Side-chain swaps in a minibinder against a BolA family regulator

This site posed a mixed chemical problem: a binder had to hydrogen-bond to the edge of a β-strand while accommodating the polar and nonpolar groups of an adjoining helix and loops. The target was a BolA family transcriptional regulator from the Erythrobacter/Porphyrobacter group. All structures and binding outcomes here came from prediction, and none was measured.

Target sequence: MPMTASQIEEAILTALPGARVELTDLAGDDDHWAATVTAPQFAGLSRVAQHKLVYNALGGRMGGVLHALQVTTVVPK

Starting 78-residue minibinder: NAFLFFDANGNLVFMFELKKGAVFIPLPAPKSEKEALRIAKRVFKEIDKYAKDMSPKEVKRIKKRATESLLKWLKKNQ

Predicted structure:
Amino acid sequence: MPMTASQIEEAILTALPGARVELTDLAGDDDHWAATVTAPQFAGLSRVAQHKLVYNALGGRMGGVLHALQVTTVVPK
Amino acid sequence: NAFLFFDANGNLVFMFELKKGAVFIPLPAPKSEKEALRIAKRVFKEIDKYAKDMSPKEVKRIKKRATESLLKWLKKNQ
């Protein structure tokens, strides 16, 4: 079963305290999500490292359950 | 960029970059070439859904990278 929007958001917020998460349903099908994550933990990390940090927050629950996730990262001011 | 990597729990993931952001596609580990090609075809469908603003040439290149990466991983891990 794929992760719901709430499950994705909860996993990210748990792993990255203080983050803000915005989810967009790219296809309107509750199955193809784009997450924009703003988190202080991104400061000093490369873009790839920032993206992987978000993906790793899902704790491997995406393997075989969710088809794909788009991730965009923002460093807070 | 497009490549395979293992997540923090050892799961196989294909990643490719967009102009803004990245797309992550979790994959089962293939146990045969037949399974690797089947997985690659599923990956193609996901690429098509996320790469709408990319040129057909770039999409084809990312799909080729996905297939090559899965087959290479399979040969190294048999």

Each variant was built on, and compared with, the best design so far, called the baseline. Swaps always refer to the binder.

Variant 1. F24L replaced a third-strand phenylalanine that touched target His51, Lys52, Tyr55 and Val71. With this swap, the binder was predicted to grip about as well as before. Leucine kept Tyr55, Val71 and the backbone hydrogen bond to target Leu69, while binder Phe3 and Met15 reached target Val48, possibly offsetting the smaller side chain.

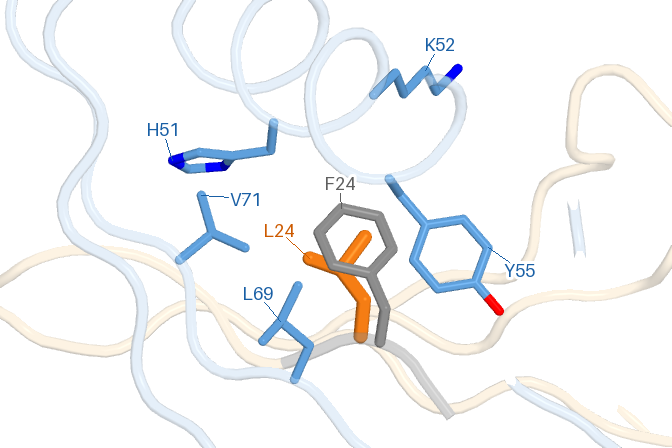
F24L near target His51, Lys52, Tyr55 and Val71, with the old side chain gray, the new one orange and target residues blue. These views use one predicted model apiece and draw its polar contacts as dashes; the discussion ignores those that don't recur across predictions.

Variant 2. N9F removed a loop asparagine hydrogen-bonded to the backbone of target Gly59. Next to the baseline, modelled binding was about equal. The ring rested against Gly59, apparently trading a polar contact for a comparable nonpolar one.

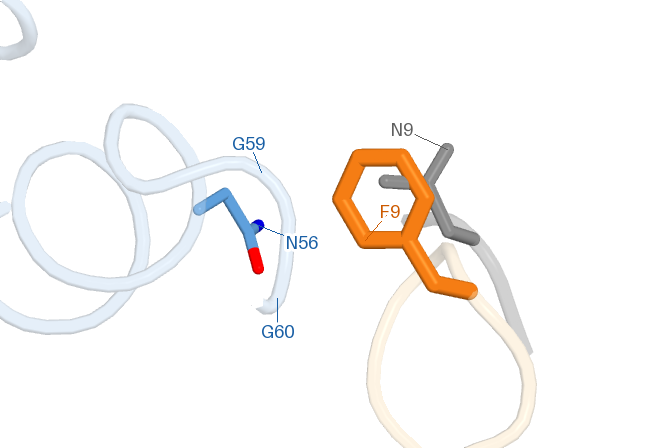
N9F near target Asn56, Gly59 and Gly60.

Variant 3. I25Q and Y50H came together. Binder Ile25 had touched target Ala68, while binder Tyr50 lay against target Leu26, His32, Ala68 and Gln70 and hydrogen-bonded to the Trp33 and Ala68 backbones. The variant was dropped, with far worse predicted binding. No reliable bound arrangement emerged. Both swaps added polarity around Ala68, and histidine lacks tyrosine's reach, but their effects could not be separated.

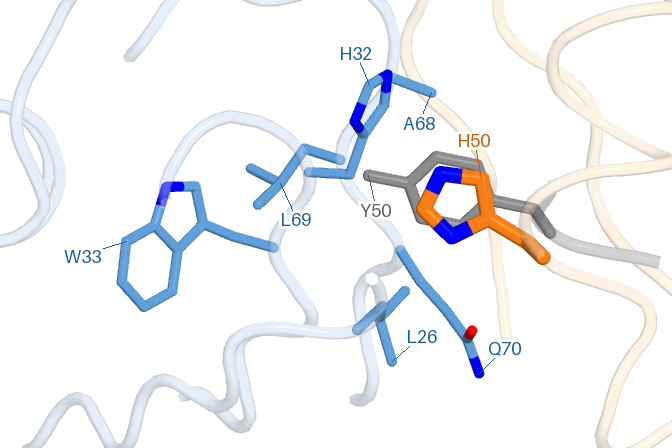
Y50H near target Leu26, His32, Trp33, Ala68 and Gln70.

Variant 4. V23S changed a strand valine resting on target Gln70. Introducing it loosened predicted binding. Serine only grazed target Leu69 and Gln70, and binder Tyr50 lost its bond to the target Trp33 backbone. Valine's branched side chain had probably both filled this space and favored the strand conformation.

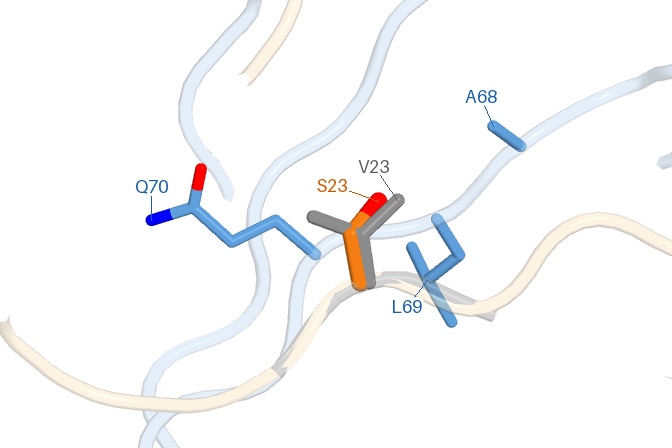
V23S near target Ala68, Leu69 and Gln70.

Variant 5. K20E reversed the charge of a loop residue that only brushed target Gln70 and Thr72. Versus the baseline, it was computed to bind equally well. Glutamate stayed just as peripheral, which likely explained the tolerance, although binder Pro26 gained a backbone hydrogen bond with target Leu66.

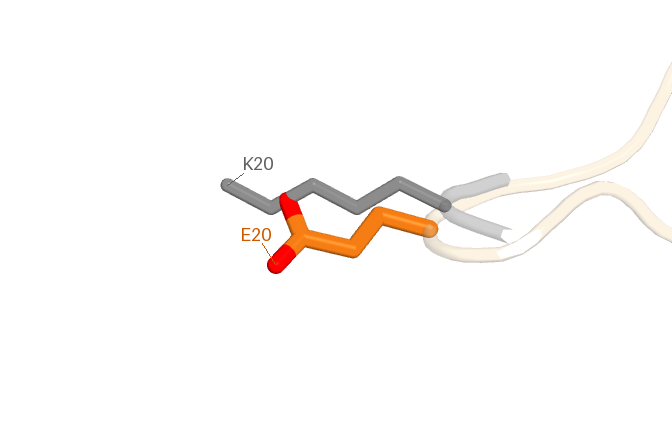
K20E, with no target residue close enough to be drawn.

Variant 6. K49F replaced a helix lysine that touched target His32. Once it was introduced, the design became a tighter predicted binder and the new baseline. Phenylalanine kept His32 and reached target Leu26 and Ala27, plausibly burying more nonpolar surface. The Pro26 backbone bond also appeared, but it had brought no gain in variant 5.

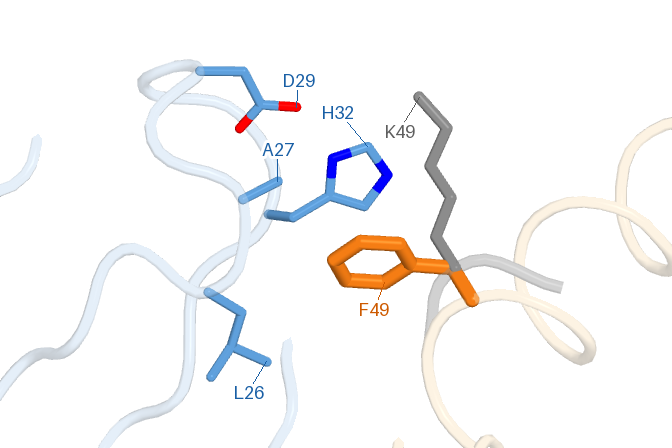
K49F near target Leu26, Ala27, Asp29 and His32.

Variant 7. P26A changed a third-strand proline that touched target Leu66 and His67 and shared a backbone hydrogen bond with Leu66. With alanine, the modelled grip was about the same. The new residue met target Met62 and paired with the His67 backbone, while binder Asp7 hydrogen-bonded to target Tyr55. Lost hydrogen bonds from binder Asn9 and Tyr50 may have cancelled these gains.

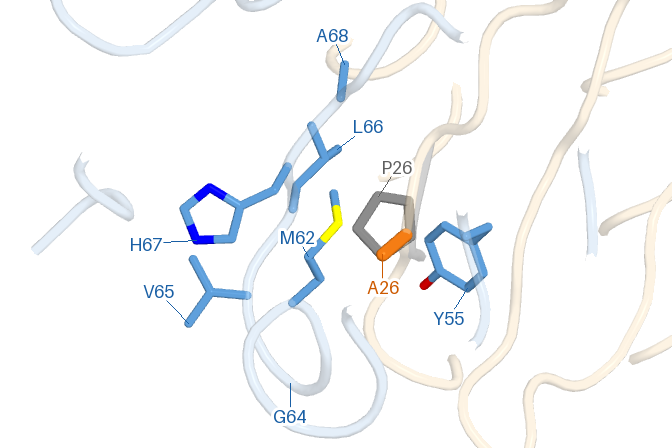
P26A near target Met62, Leu66 and His67.

Variant 8. L18K and P26F were combined, replacing a loop leucine against target Gln70 and the proline beside target Leu66 and His67. Next to the baseline, this variant was predicted to bind better, and both swaps were carried forward. Lys18 hydrogen-bonded to Gln70. Phe26 paired with the His67 backbone and lay against target Tyr55, Leu58, Gly59 and Met62, while the binder's first strand shifted its contacts from target Lys52 toward Tyr55. Alanine had made the same backbone pairing without benefit, so the ring's burial, the lysine's bond or both may have mattered.

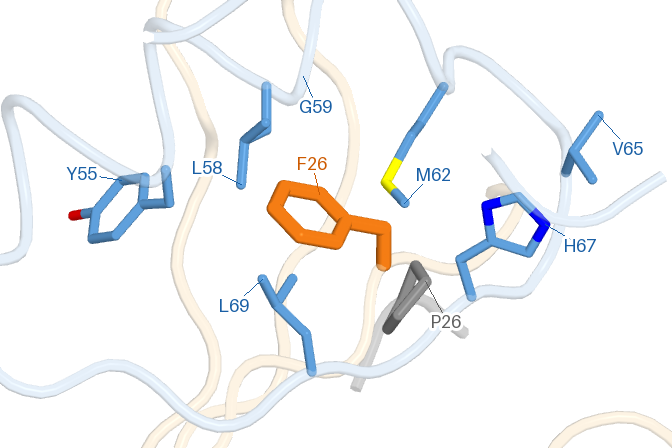
P26F near target Tyr55, Leu58, Gly59, Met62 and His67.

Variant 9. F49M replaced the ring covering target Leu26, Ala27 and His32. The variant brought neither gain nor loss in predicted binding. Methionine gave up Leu26 but kept the other two, suggesting that a sizable nonpolar side chain sufficed without being aromatic.

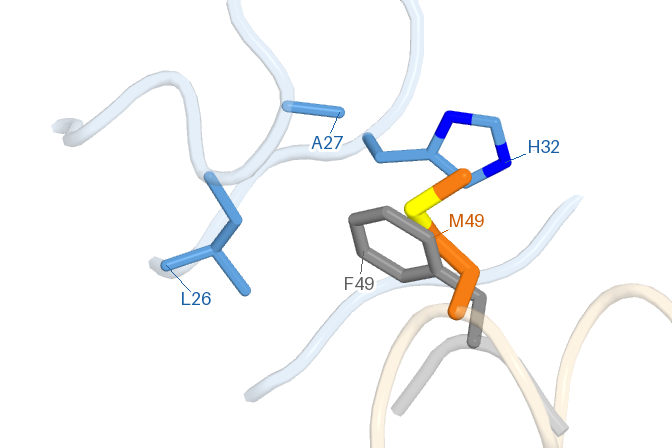
F49M near target Leu26, Ala27 and His32.

Variant 10. R42A and F49R altered two helix residues, the first touching target Leu66 and the second target Leu26, Ala27 and His32. Introducing the pair gave looser computed binding. Ala42 hardly reached Leu66, and Arg49 hydrogen-bonded to His32 but lost Leu26 and Ala27. A cost from restoring charge at position 49 would fit the lysine and methionine results, though the shortening at 42 could also have contributed.

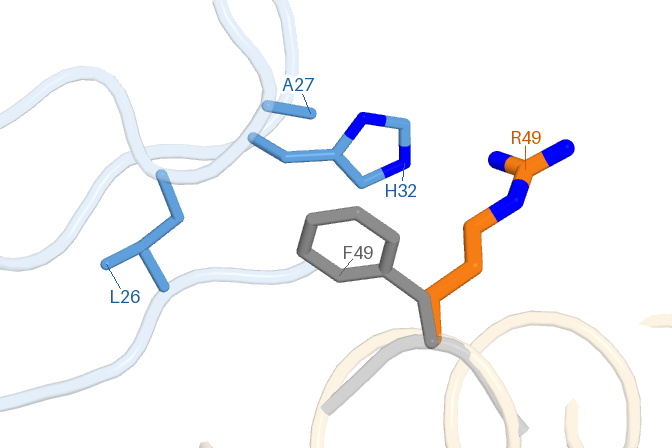
F49R near target Leu26, Ala27 and His32.

Variant 11. F6D replaced a first-strand ring that only skimmed target Tyr55. Versus the baseline, predicted binding was essentially unchanged. Aspartate made no lasting contact, and neighboring Asp7 and Ala8 lost hold of target Tyr55 and Asn56, so this stretch seemed to contribute little.

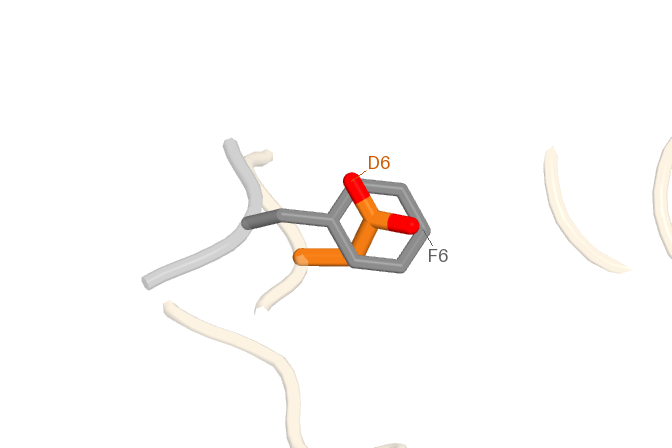
F6D, with no target residue near enough to be shown.

Variant 12. F24L was tried on the newer baseline, where Phe24 touched target His51, Val54, Tyr55 and Val71. Once it was introduced, the binder was predicted to be neither tighter nor weaker. Leucine again kept Tyr55, Val71 and the Leu69 backbone bond, while binder Met15 reached His51, perhaps compensating for the missing ring.

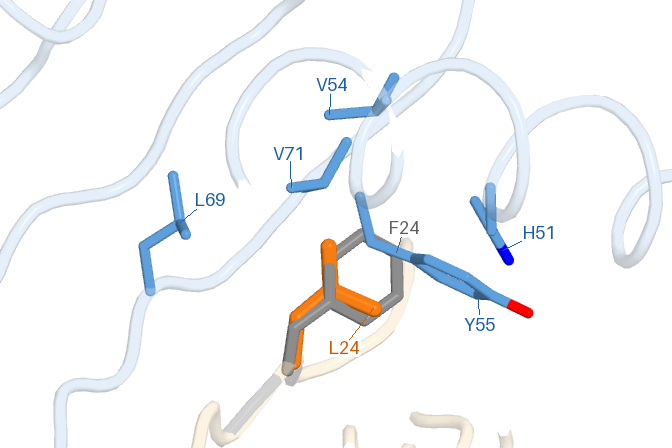
F24L near target His51, Val54, Tyr55 and Val71.

Variant 13. A8P and A22V replaced two alanines, the first touching and hydrogen-bonding to target Asn56, the second paired with the target Val71 backbone. With both swaps, the expected grip stayed about the same. Proline, which has no backbone NH, lost Asn56, whereas valine kept the pairing and touched target His51 and Val71. The effects may have offset each other, or both been small.

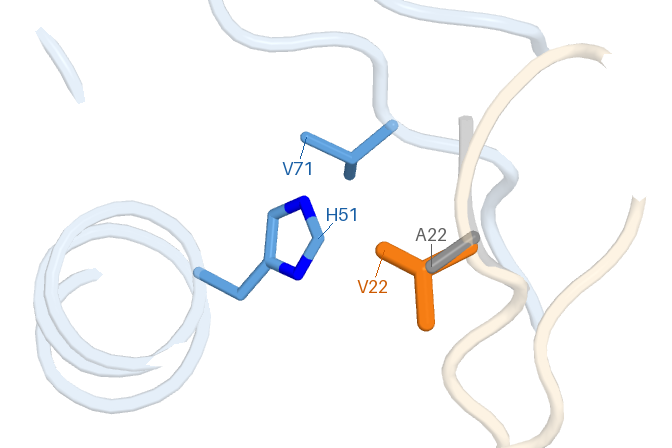
A22V near target His51 and Val71.

Variant 14. E46I removed a helix glutamate that hydrogen-bonded to target His32 and touched Ala68. Next to the baseline, the variant was modelled as binding equally well. Isoleucine met target Leu66 and Ala68, but binder Ile25 lost both and Tyr50 lost its Ala68 bond. Contact seemed to have been redistributed rather than added.

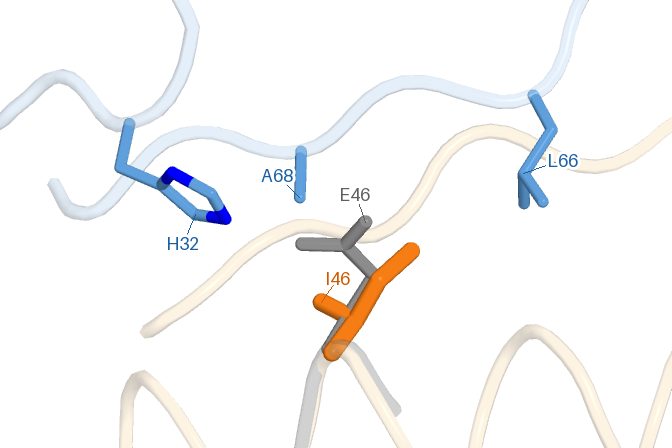
E46I near target His32, Leu66 and Ala68.

Variant 15. F6M and V23F changed the ring skimming target Tyr55 and the valine against target Gln70. The variant was set aside, its predicted binding far worse. Met6 made no stable contact. Phe23 still touched Gln70, but binder Lys18 lost its bond to that residue, and binder Ala8 no longer rested on target Asn56. Because position 6 had tolerated aspartate, crowding at 23 was the likelier cause, although it was not tested alone.

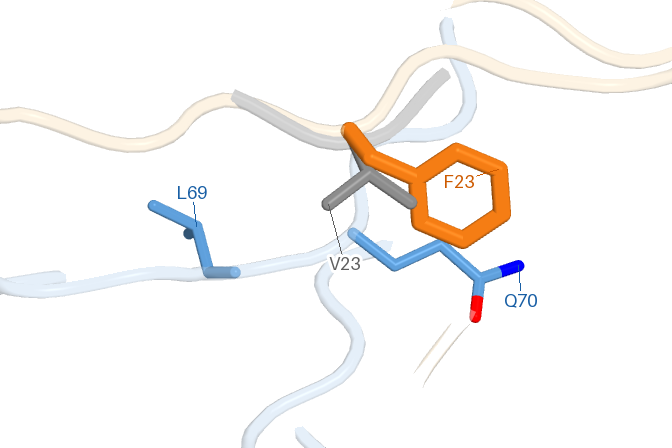
V23F near target Leu69 and Gln70.

Variant 16. F24W enlarged the ring lying against target His51, Val54, Tyr55 and Val71. Introducing it led to looser predicted binding. Tryptophan kept the same partners, but binder Ala8 lost target Asn56 and binder Ile25 lost target Leu66. Similar losses had been tolerated separately, so the contacts did not fully explain the result. The indole may have been too bulky for a site that accepted leucine and phenylalanine.

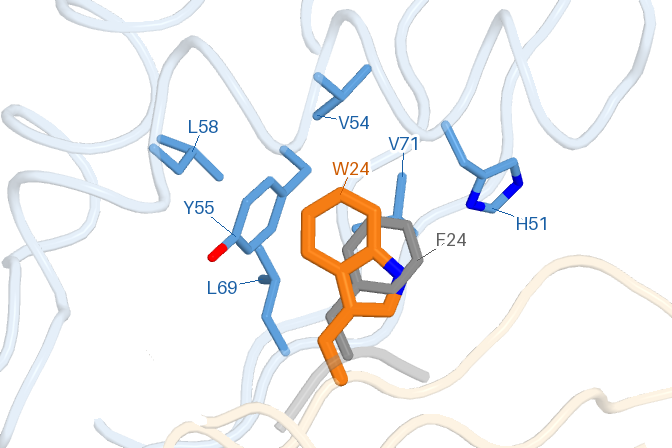
F24W near target His51, Val54, Tyr55 and Val71.

Variant 17. N9V replaced the loop asparagine, which now touched target Gly60. Versus the baseline, it was predicted to bind about equally. Valine kept that contact, consistent with a position indifferent to polarity.

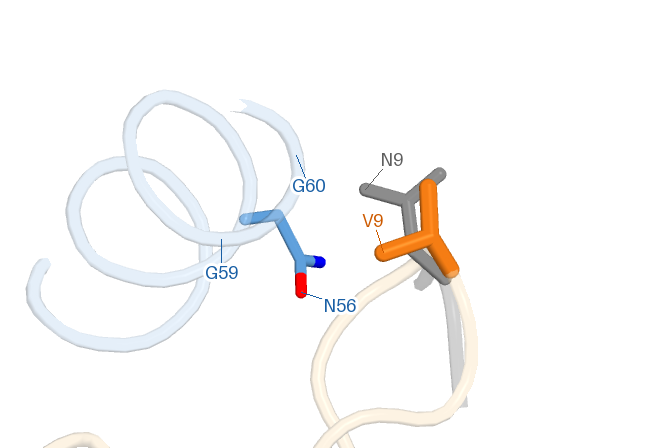
N9V near target Asn56, Gly59 and Gly60.

The best design overall was variant 8, carrying L18K, P26F and K49F. It had a confidently modelled interface and was predicted to bind far better than the start.

Final sequence: NAFLFFDANGNLVFMFEKKKGAVFIFLPAPKSEKEALRIAKRVFKEIDFYAKDMSPKEVKRIKKRATESLLKWLKKNQ

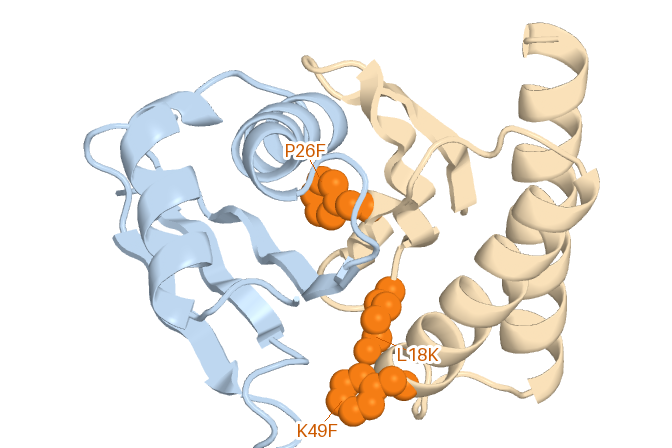
The whole final complex, with the target pale blue, the binder pale orange and side chains that differ from the start as orange spheres.

The predictions favored a binder strand paired through positions 22, 24 and 26 with target Val71, Leu69 and His67, flanked by nonpolar side chains. Position 24 suited phenylalanine or leucine against the target helix, and position 23 suited compact, branched valine. Phe26, against target Tyr55, Leu58 and Met62, and Lys18, bonded to target Gln70, were favored as a pair. On the binder helix, position 49 did best with phenylalanine or methionine beside target Ala27 and His32. Tyr50 and Ile25 were best retained around target Ala68, though they were only changed together. Positions 6, 9, 20 and 46 tolerated the single swaps tried.

The predictions argued against tryptophan at 24 and serine at 23. Less certainly, they also disfavored a large ring at 23, a long positively charged side chain at 49, and added polarity at 25 and 50.